Engineer: The target is molybdopterin synthase sulfur carrier subunit, from Alphaproteobacteria: MKVNFLYFSWIREILGKREETIDIPSSIKTVMQLLDWQRNRGNDYAIVFEKRRSEVRIAIDLQHVKNDTHLKNPKEIAFFPPVTGG

The starting nanobody, numbered sequentially, is: QVQLQESGGGLVQAGGSLRLSCAVSGSVFLIYYMDWYRQAPGKQRELVASLKRRRSPEYADSVKGRFTITRDNAKNTVYLQMNSLKPEDTAVYYCHAVLWTDEGPDYTEDYWGQGTQVTVSS

Co-folded model of the target and the binder:
């Protein structure tokens, strides 16, 4: 399925891109599976989605989700840092 | 600072066409969506057309089939092509933009243009 990924802040800096449209395997059903798939895409992806996973928050179609959330034909998935103190 | 500059308004006879433009200038991270609103004297401001990124345009029923919203991402500009204009379309037209910041999708900023007058005579 074709999904648009958005990358913010230090995630954008490490990956070197603000967005990308990608076909993800239909076998990926949950956010946790998506994160595991992302970390296997290369060294920079492993830094973000494995080493610093606890610093990554996820929104699907503008709604915050948990790792056990099921993907239900998402159009857009945002990866962004937790809110820092102002 | 981010600013919206509207242009293309004016006086036109019923049945005519106008093209409104709204250019966004300043330090823009990502535009989430842009809208056109209109307000006739003594009436509430109403949404006319909306274009969210990677979504199909949405229109008010009163303008559907006559108005078209498009976006030029390279110029950070949205257009409203207005065809088959009616006297009822007479209003001040406002551009509205909602931008994401680089802090994440929960951090938006919204901006309004100063408006451009559209007058449709019989």
């Amino acid at each position: 399925m074709k999904v648009n990924f958005l990358y913010f802040s230090w995630i954008r800096e490490i990956l070197g891109k603000r967005e990308e449209t990608i076909d993800i395997p239909s076998s990926i059903k949950t956010v946790m599976q998506l994160l595991d798939w992302q970390r296997n895409r290369g060294n920079d992806y492993a830094i973000v989605f494995e080493k610093r996973r606890s610093e990554v928050r996820i929104a699907i179609d503008l709604q915050h989700v948990k790792n056990d959330t099921h993907l239900k034909n998402p159009k857009e998935i945002a990866f962004f840092p937790p809110v820092t103190g102002g | 600072q981010v600013q919206l500059q509207e242009s293309g308004g004016g006086l036109v006879q019923a049945g005519g066409s106008l093209r409104l433009s709204c250019a966004v200038s300043g330090s823009v991270f990502l535009i989430y969506y842009m809208d056109w609103y209109r307000q006739a004297p003594g009436k509430q401001r109403e949404l006319v057309a909306s274009l969210k990124r990677r979504r199909s345009p949405e229109y008010a029923d009163s303008v559907k089939g006559r108005f078209t919203i498009t976006r030029d991402n390279a110029k950070n500009t949205v257009y409203l092509q207005m065809n088959s204009l009616k006297p009822e379309d007479t209003a001040v037209y406002y551009c509205h933009a909602v931008l994401w910041t680089d802090e994440g999708p929960d951090y938006t900023e919204d901006y309004w243009g100063q408006g451009t007058q559209v007058t449709v005579s019989s």

Analyst: All structures and binding outcomes here come from computation, not measurement.

Engineer: The first round makes Y32K in the binder's CDR1. What happens?

Analyst: The modelled interface improves, so this becomes the template. The tyrosine rests against target L62, which the lysine only grazes. Binder V28 gains a backbone hydrogen bond to target R18, and binder L30 and D102 settle against target E19 and R12, respectively, while binder Y107 loses its packing with target V83. The benefit may come from these surrounding adjustments.

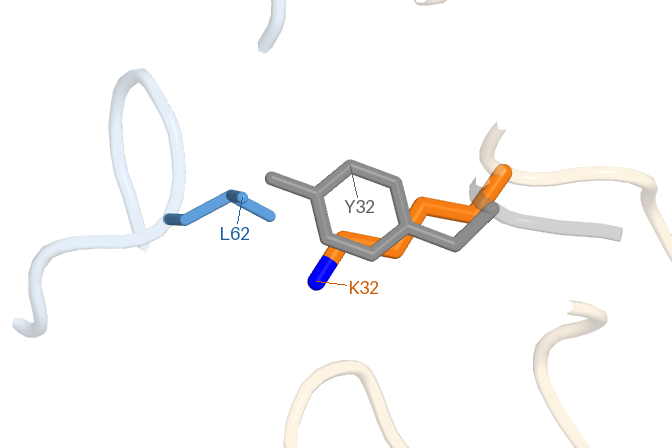
Y32K beside target L62, with the old side chain gray, the new one orange and target residues blue. The close-ups each come from a single predicted structure, whose polar contacts are dashed; some don't hold up in repeat predictions, and the text doesn't count them.

Engineer: What about G104R, in CDR3?

Analyst: It is disfavored by the calculation. The glycine skims target F8 and F80. Arginine lies against target F80 and V83 and hydrogen-bonds to the P81 backbone, but binder D106 loses its hydrogen bond to target H64. The long side chain may disturb the loop.

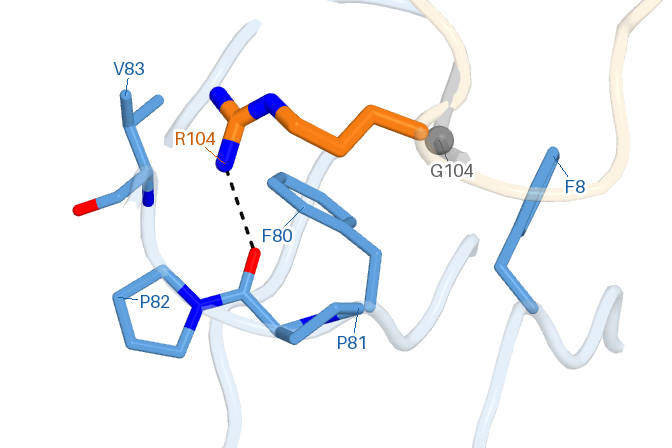
G104R with target F8, F80, P81 and V83.

Engineer: And G104Y?

Analyst: That is expected to be a much weaker binder. The ring reaches target P81 and V83, contacts glycine lacks, so the contacts alone don't explain the drop.

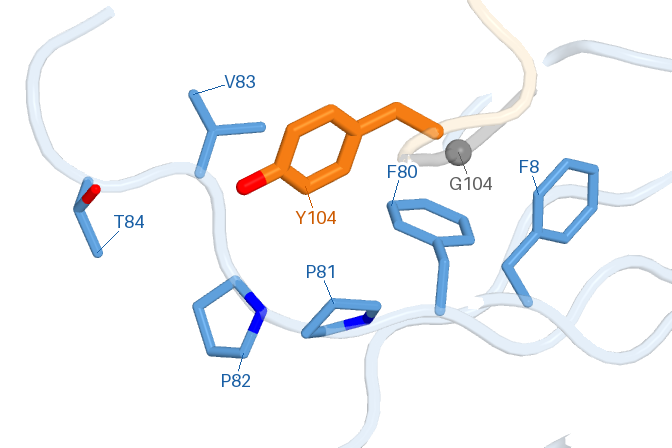
G104Y with target F80, P81 and V83.

Engineer: How does G104V compare with the template?

Analyst: The two are about level by the score, so glycine stays. Valine meets target F80 and V83, and binder K32 closes on target L62, but binder D102 loses its backbone-to-backbone hydrogen bond with target S9. A compact side chain seems tolerable here.

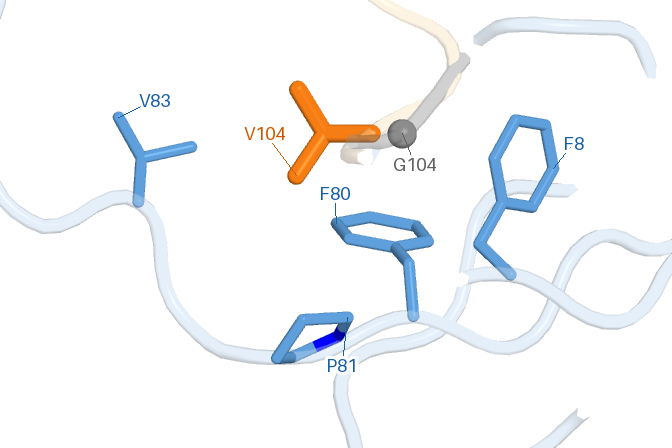
G104V with target F8, F80 and V83.

Engineer: Next is R54H, in CDR2.

Analyst: The calculation favors it, and it joins the template. Arginine leans on target N4, whereas histidine nestles against target K75 and E76 and hydrogen-bonds to E76. A shorter, largely uncharged side chain plausibly makes a better neighbor for that positive lysine.

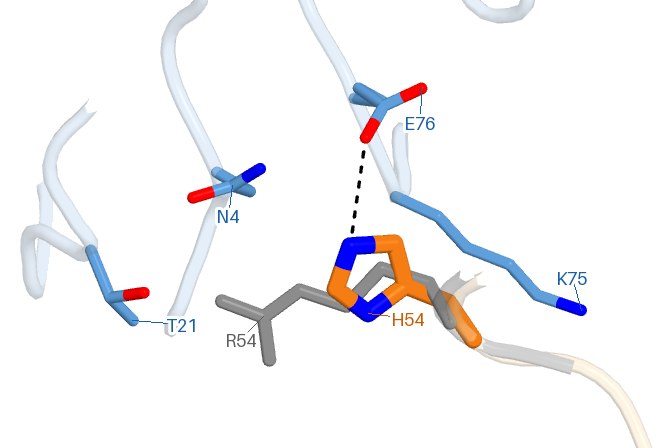
R54H with target N4, K75 and E76.

Engineer: What does G104W do?

Analyst: The modelled interface deteriorates sharply. With tryptophan replacing the glycine near target F8 and F80, the binder has no reliable placement, so specific contacts can't be read.

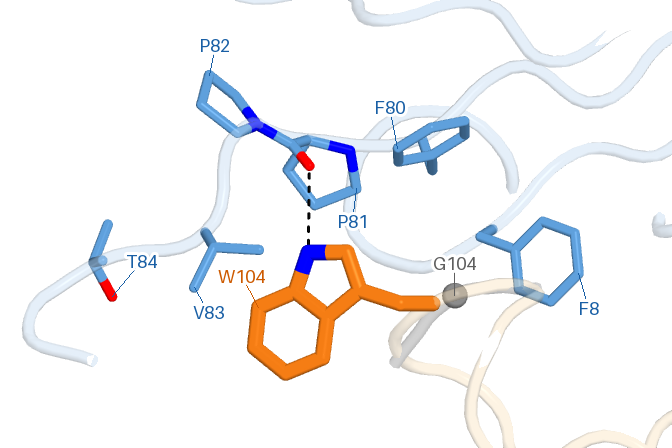
G104W with target F8, F80, P81 and V83.

Engineer: This round combines Y33R in CDR1 with W100F and T101R in CDR3.

Analyst: The combination is superior by the score, and all three carry forward. Phenylalanine keeps tryptophan's hydrophobic contacts with target F8 and L62 but gives up L6, which binder L30 now covers. Position 33 makes no consistent contact either way, and 101 still only brushes target F8. Binder D102 loses some packing against target R12. No single edit can take the credit.

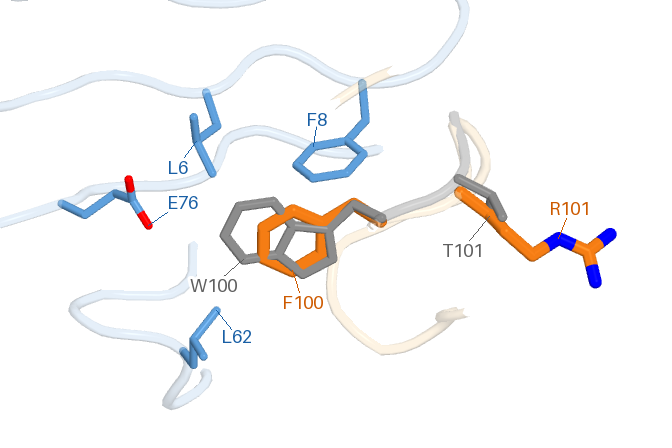
W100F and T101R with target L6, F8 and L62.

Engineer: What about R53E in CDR2, together with G104A and Y107V?

Analyst: The calculation strongly disfavors them. Binder R53's salt bridges to target E19 and E76 disappear, as do binder H54's contacts with target K75 and E76, although binder R55 pairs with target D61. Alanine stays as peripheral as glycine, and valine loses tyrosine's faint touch on target V83. Repulsion between the new glutamate and the target's two is plausible, but that edit isn't isolated.

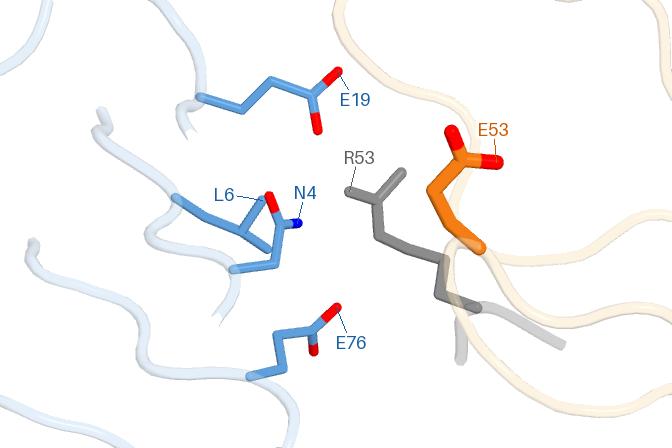
R53E with target E19 and E76.

Engineer: And H54L?

Analyst: Predicted binding is essentially unchanged, and the template keeps histidine. Leucine still fits against target K75 and E76, without the hydrogen bond or the N4 contact, and binder R53 packs less against E76. The hydrogen bond therefore looks dispensable; size or lack of charge may matter more.

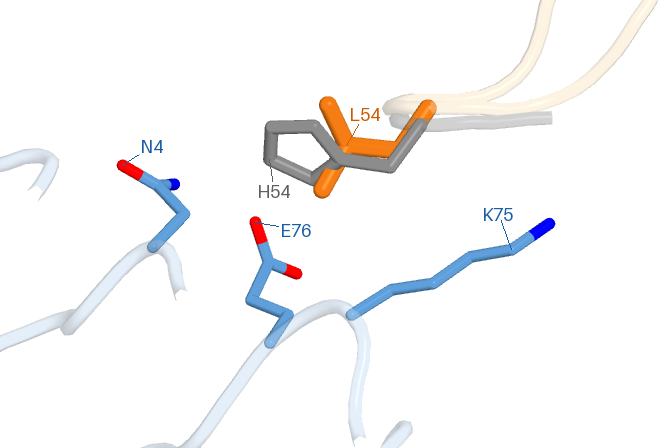
H54L with target N4, K75 and E76.

Engineer: Back in CDR3, how does P105I fare?

Analyst: It is inferior by the score. Proline sits against target F8, A78 and F80, and isoleucine trades A78 for H64. Binder D102 regains packing with target R12, but binder L30 slips off target R18 and E19, and binder R53 loses its E19 salt bridge. Proline's rigid ring may help set the binder's orientation.

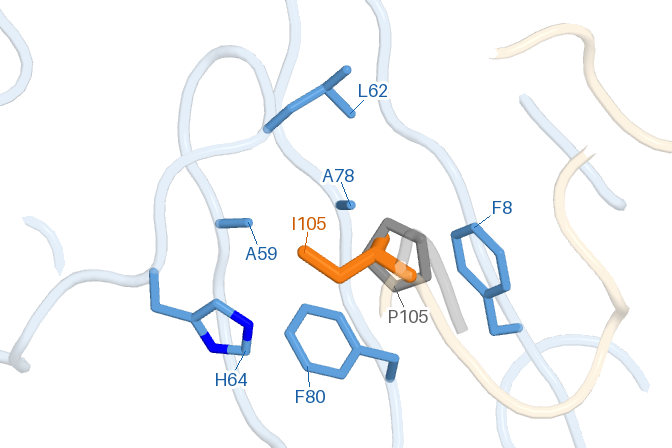
P105I with target F8, H64, A78 and F80.

Engineer: What comes of R53T?

Analyst: The calculation shows no real preference, so arginine remains. Threonine gives up both salt bridges and hardly reaches target E76, and binder H54 loses its hold on target K75 and E76. Binder R55 perhaps compensates by pairing with target D61 and lying along K75. A positive charge at 53 appears optional.

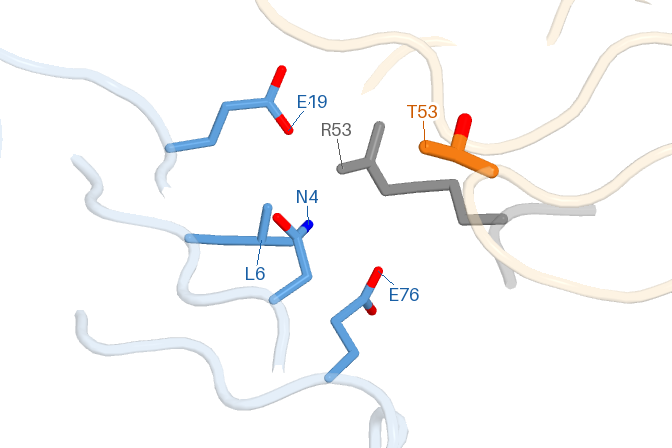
R53T with target E19 and E76.

Engineer: Now R55L in CDR2, with D102Y and G104Y.

Analyst: The modelled interface deteriorates greatly, leaving no dependable binding arrangement. Leucine removes a positive charge near target K75, but tyrosine at 102 removes the carboxylate that pairs with target R12, at a position that also hydrogen-bonds to target S9. G104Y was already strongly disfavored alone, so the other edits can't be judged separately.

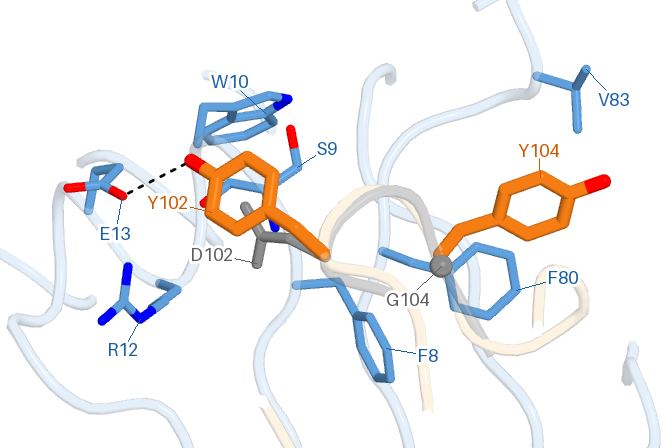
D102Y and G104Y with target S9, R12, F80 and V83.

Engineer: What about G104F?

Analyst: A far weaker binder is expected. The ring lies over target P81, P82 and V83, rather than by F8 and F80 as glycine does. Binder R53 exchanges packing on target E76 for a hydrogen bond to N4, and binder R55 leaves target K75. These distant changes suggest that accommodating the ring shifts the binder.

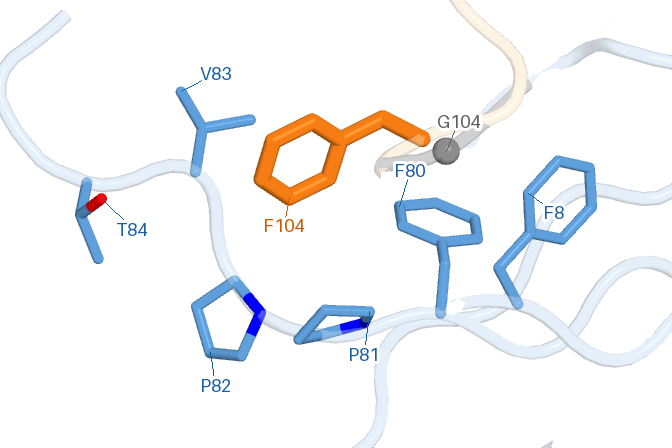
G104F with target F80, P81, P82 and V83.

Engineer: And G104W on the current template?

Analyst: It is far inferior by the score. This time tryptophan has a defined place against target F80, P81 and V83, hydrogen-bonding to the P81 backbone. Binder R55 pairs with target D61, but binder D102 loses a hydrogen bond to the target S9 backbone, and binder R53 loses packing with target E76. Again, bulk at 104 seems to cost more than its contacts return.

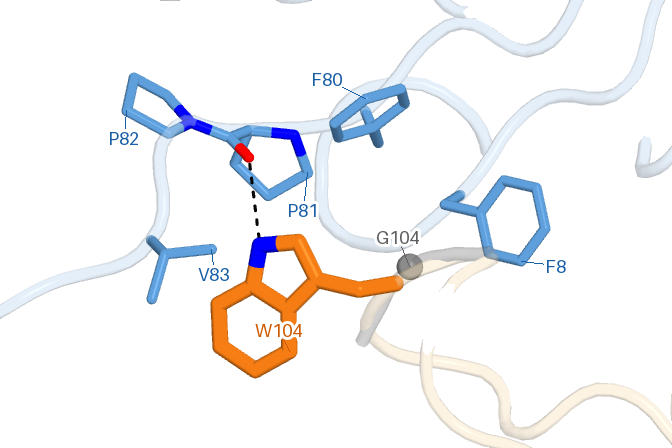
G104W with target F80, P81 and V83.

Engineer: This round puts F29H and L30E in CDR1, and E103D in CDR3.

Analyst: The set is heavily disfavored by the calculation. Histidine loses phenylalanine's contacts with target F8, R12 and R18, including the backbone hydrogen bond to R18. Glutamate keeps leucine's neighbors, target L6, R18 and E19, but brings a negative charge close to E19. Position 103 stays marginal. Either CDR1 edit could hurt, though the blame can't be divided.

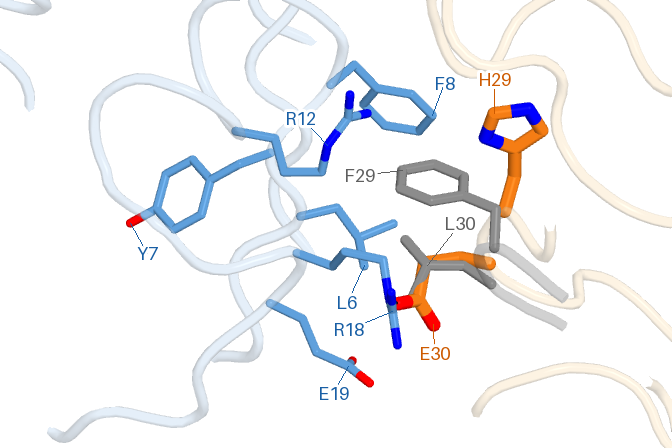
L30E and F29H with target L6, F8, R12, R18 and E19.

Engineer: How about F29T alone?

Analyst: The modelled interface holds about steady, and the template stands. Threonine touches only target R18, and the backbone hydrogen bonds from binder positions 28 and 29 vanish. Binder D102 gains a salt bridge to target R18, and binder R53 a hydrogen bond to target N4, which may offset the losses. The aromatic ring seems replaceable.

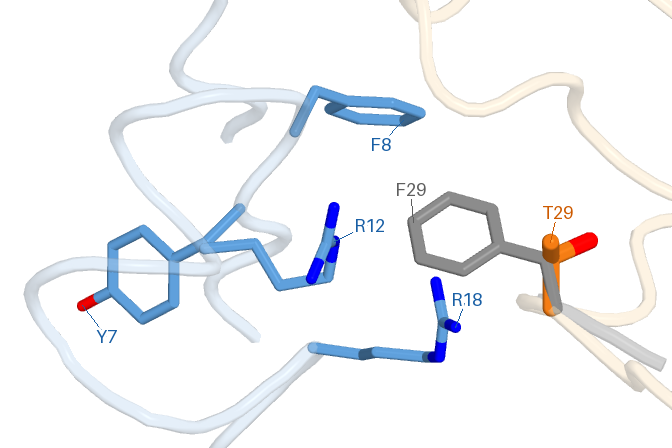
F29T with target F8, R12 and R18.

Engineer: And P105G?

Analyst: This is expected to bind much more weakly. Proline's fit against target F8, A78 and F80 gives way to a binder with no trustworthy position. Glycine removes both the hydrophobic ring and its backbone restraint, and next to binder G104 it probably leaves the loop too flexible.

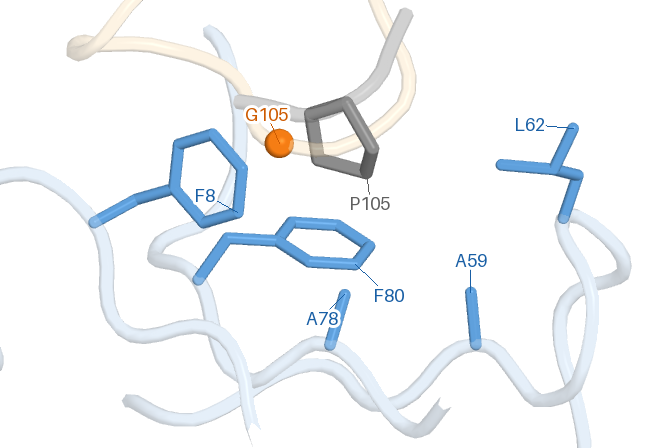
P105G with target F8, A78 and F80.

Engineer: Which design comes out best overall?

Analyst: The template carrying Y32K, Y33R, R54H, W100F and T101R. It is far superior to the start by the score, with moderate confidence in its predicted interface. Its sequence is: QVQLQESGGGLVQAGGSLRLSCAVSGSVFLIKRMDWYRQAPGKQRELVASLKRHRSPEYADSVKGRFTITRDNAKNTVYLQMNSLKPEDTAVYYCHAVLFRDEGPDYTEDYWGQGTQVTVSS

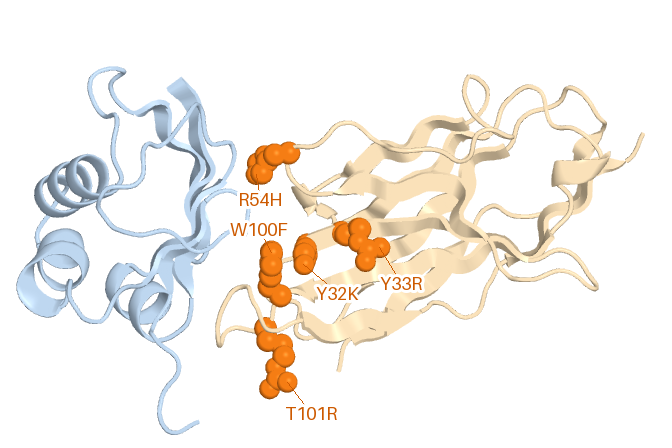
The final complex, with the target pale blue, the binder pale orange and side chains that differ from the start as orange spheres.

Engineer: So what does this target want from a binder?

Analyst: The predictions favor hydrophobic cover around target F8, supplied by binder F29, F100 and P105, with F100 also reaching target L62 and P105 reaching A78 and F80. Proline beats both alternatives tried at 105. Binder L30 covers target L6 and adjoins R18 and E19. Binder D102 ties into target S9 and R12, and D106 into H64, though neither is edited alone.

Beside target K75 and E76, the predictions prefer histidine at binder 54 to arginine, with leucine doing about as well. They prefer lysine to tyrosine at 32 and accept threonine at either 29 or 53. They argue for keeping binder 104 small, as glycine or valine, and avoiding arginine and especially aromatic rings there. More tentatively, since those edits come in combinations, they argue against acidic side chains at binder 30 and 53, facing the target's E19 and E76.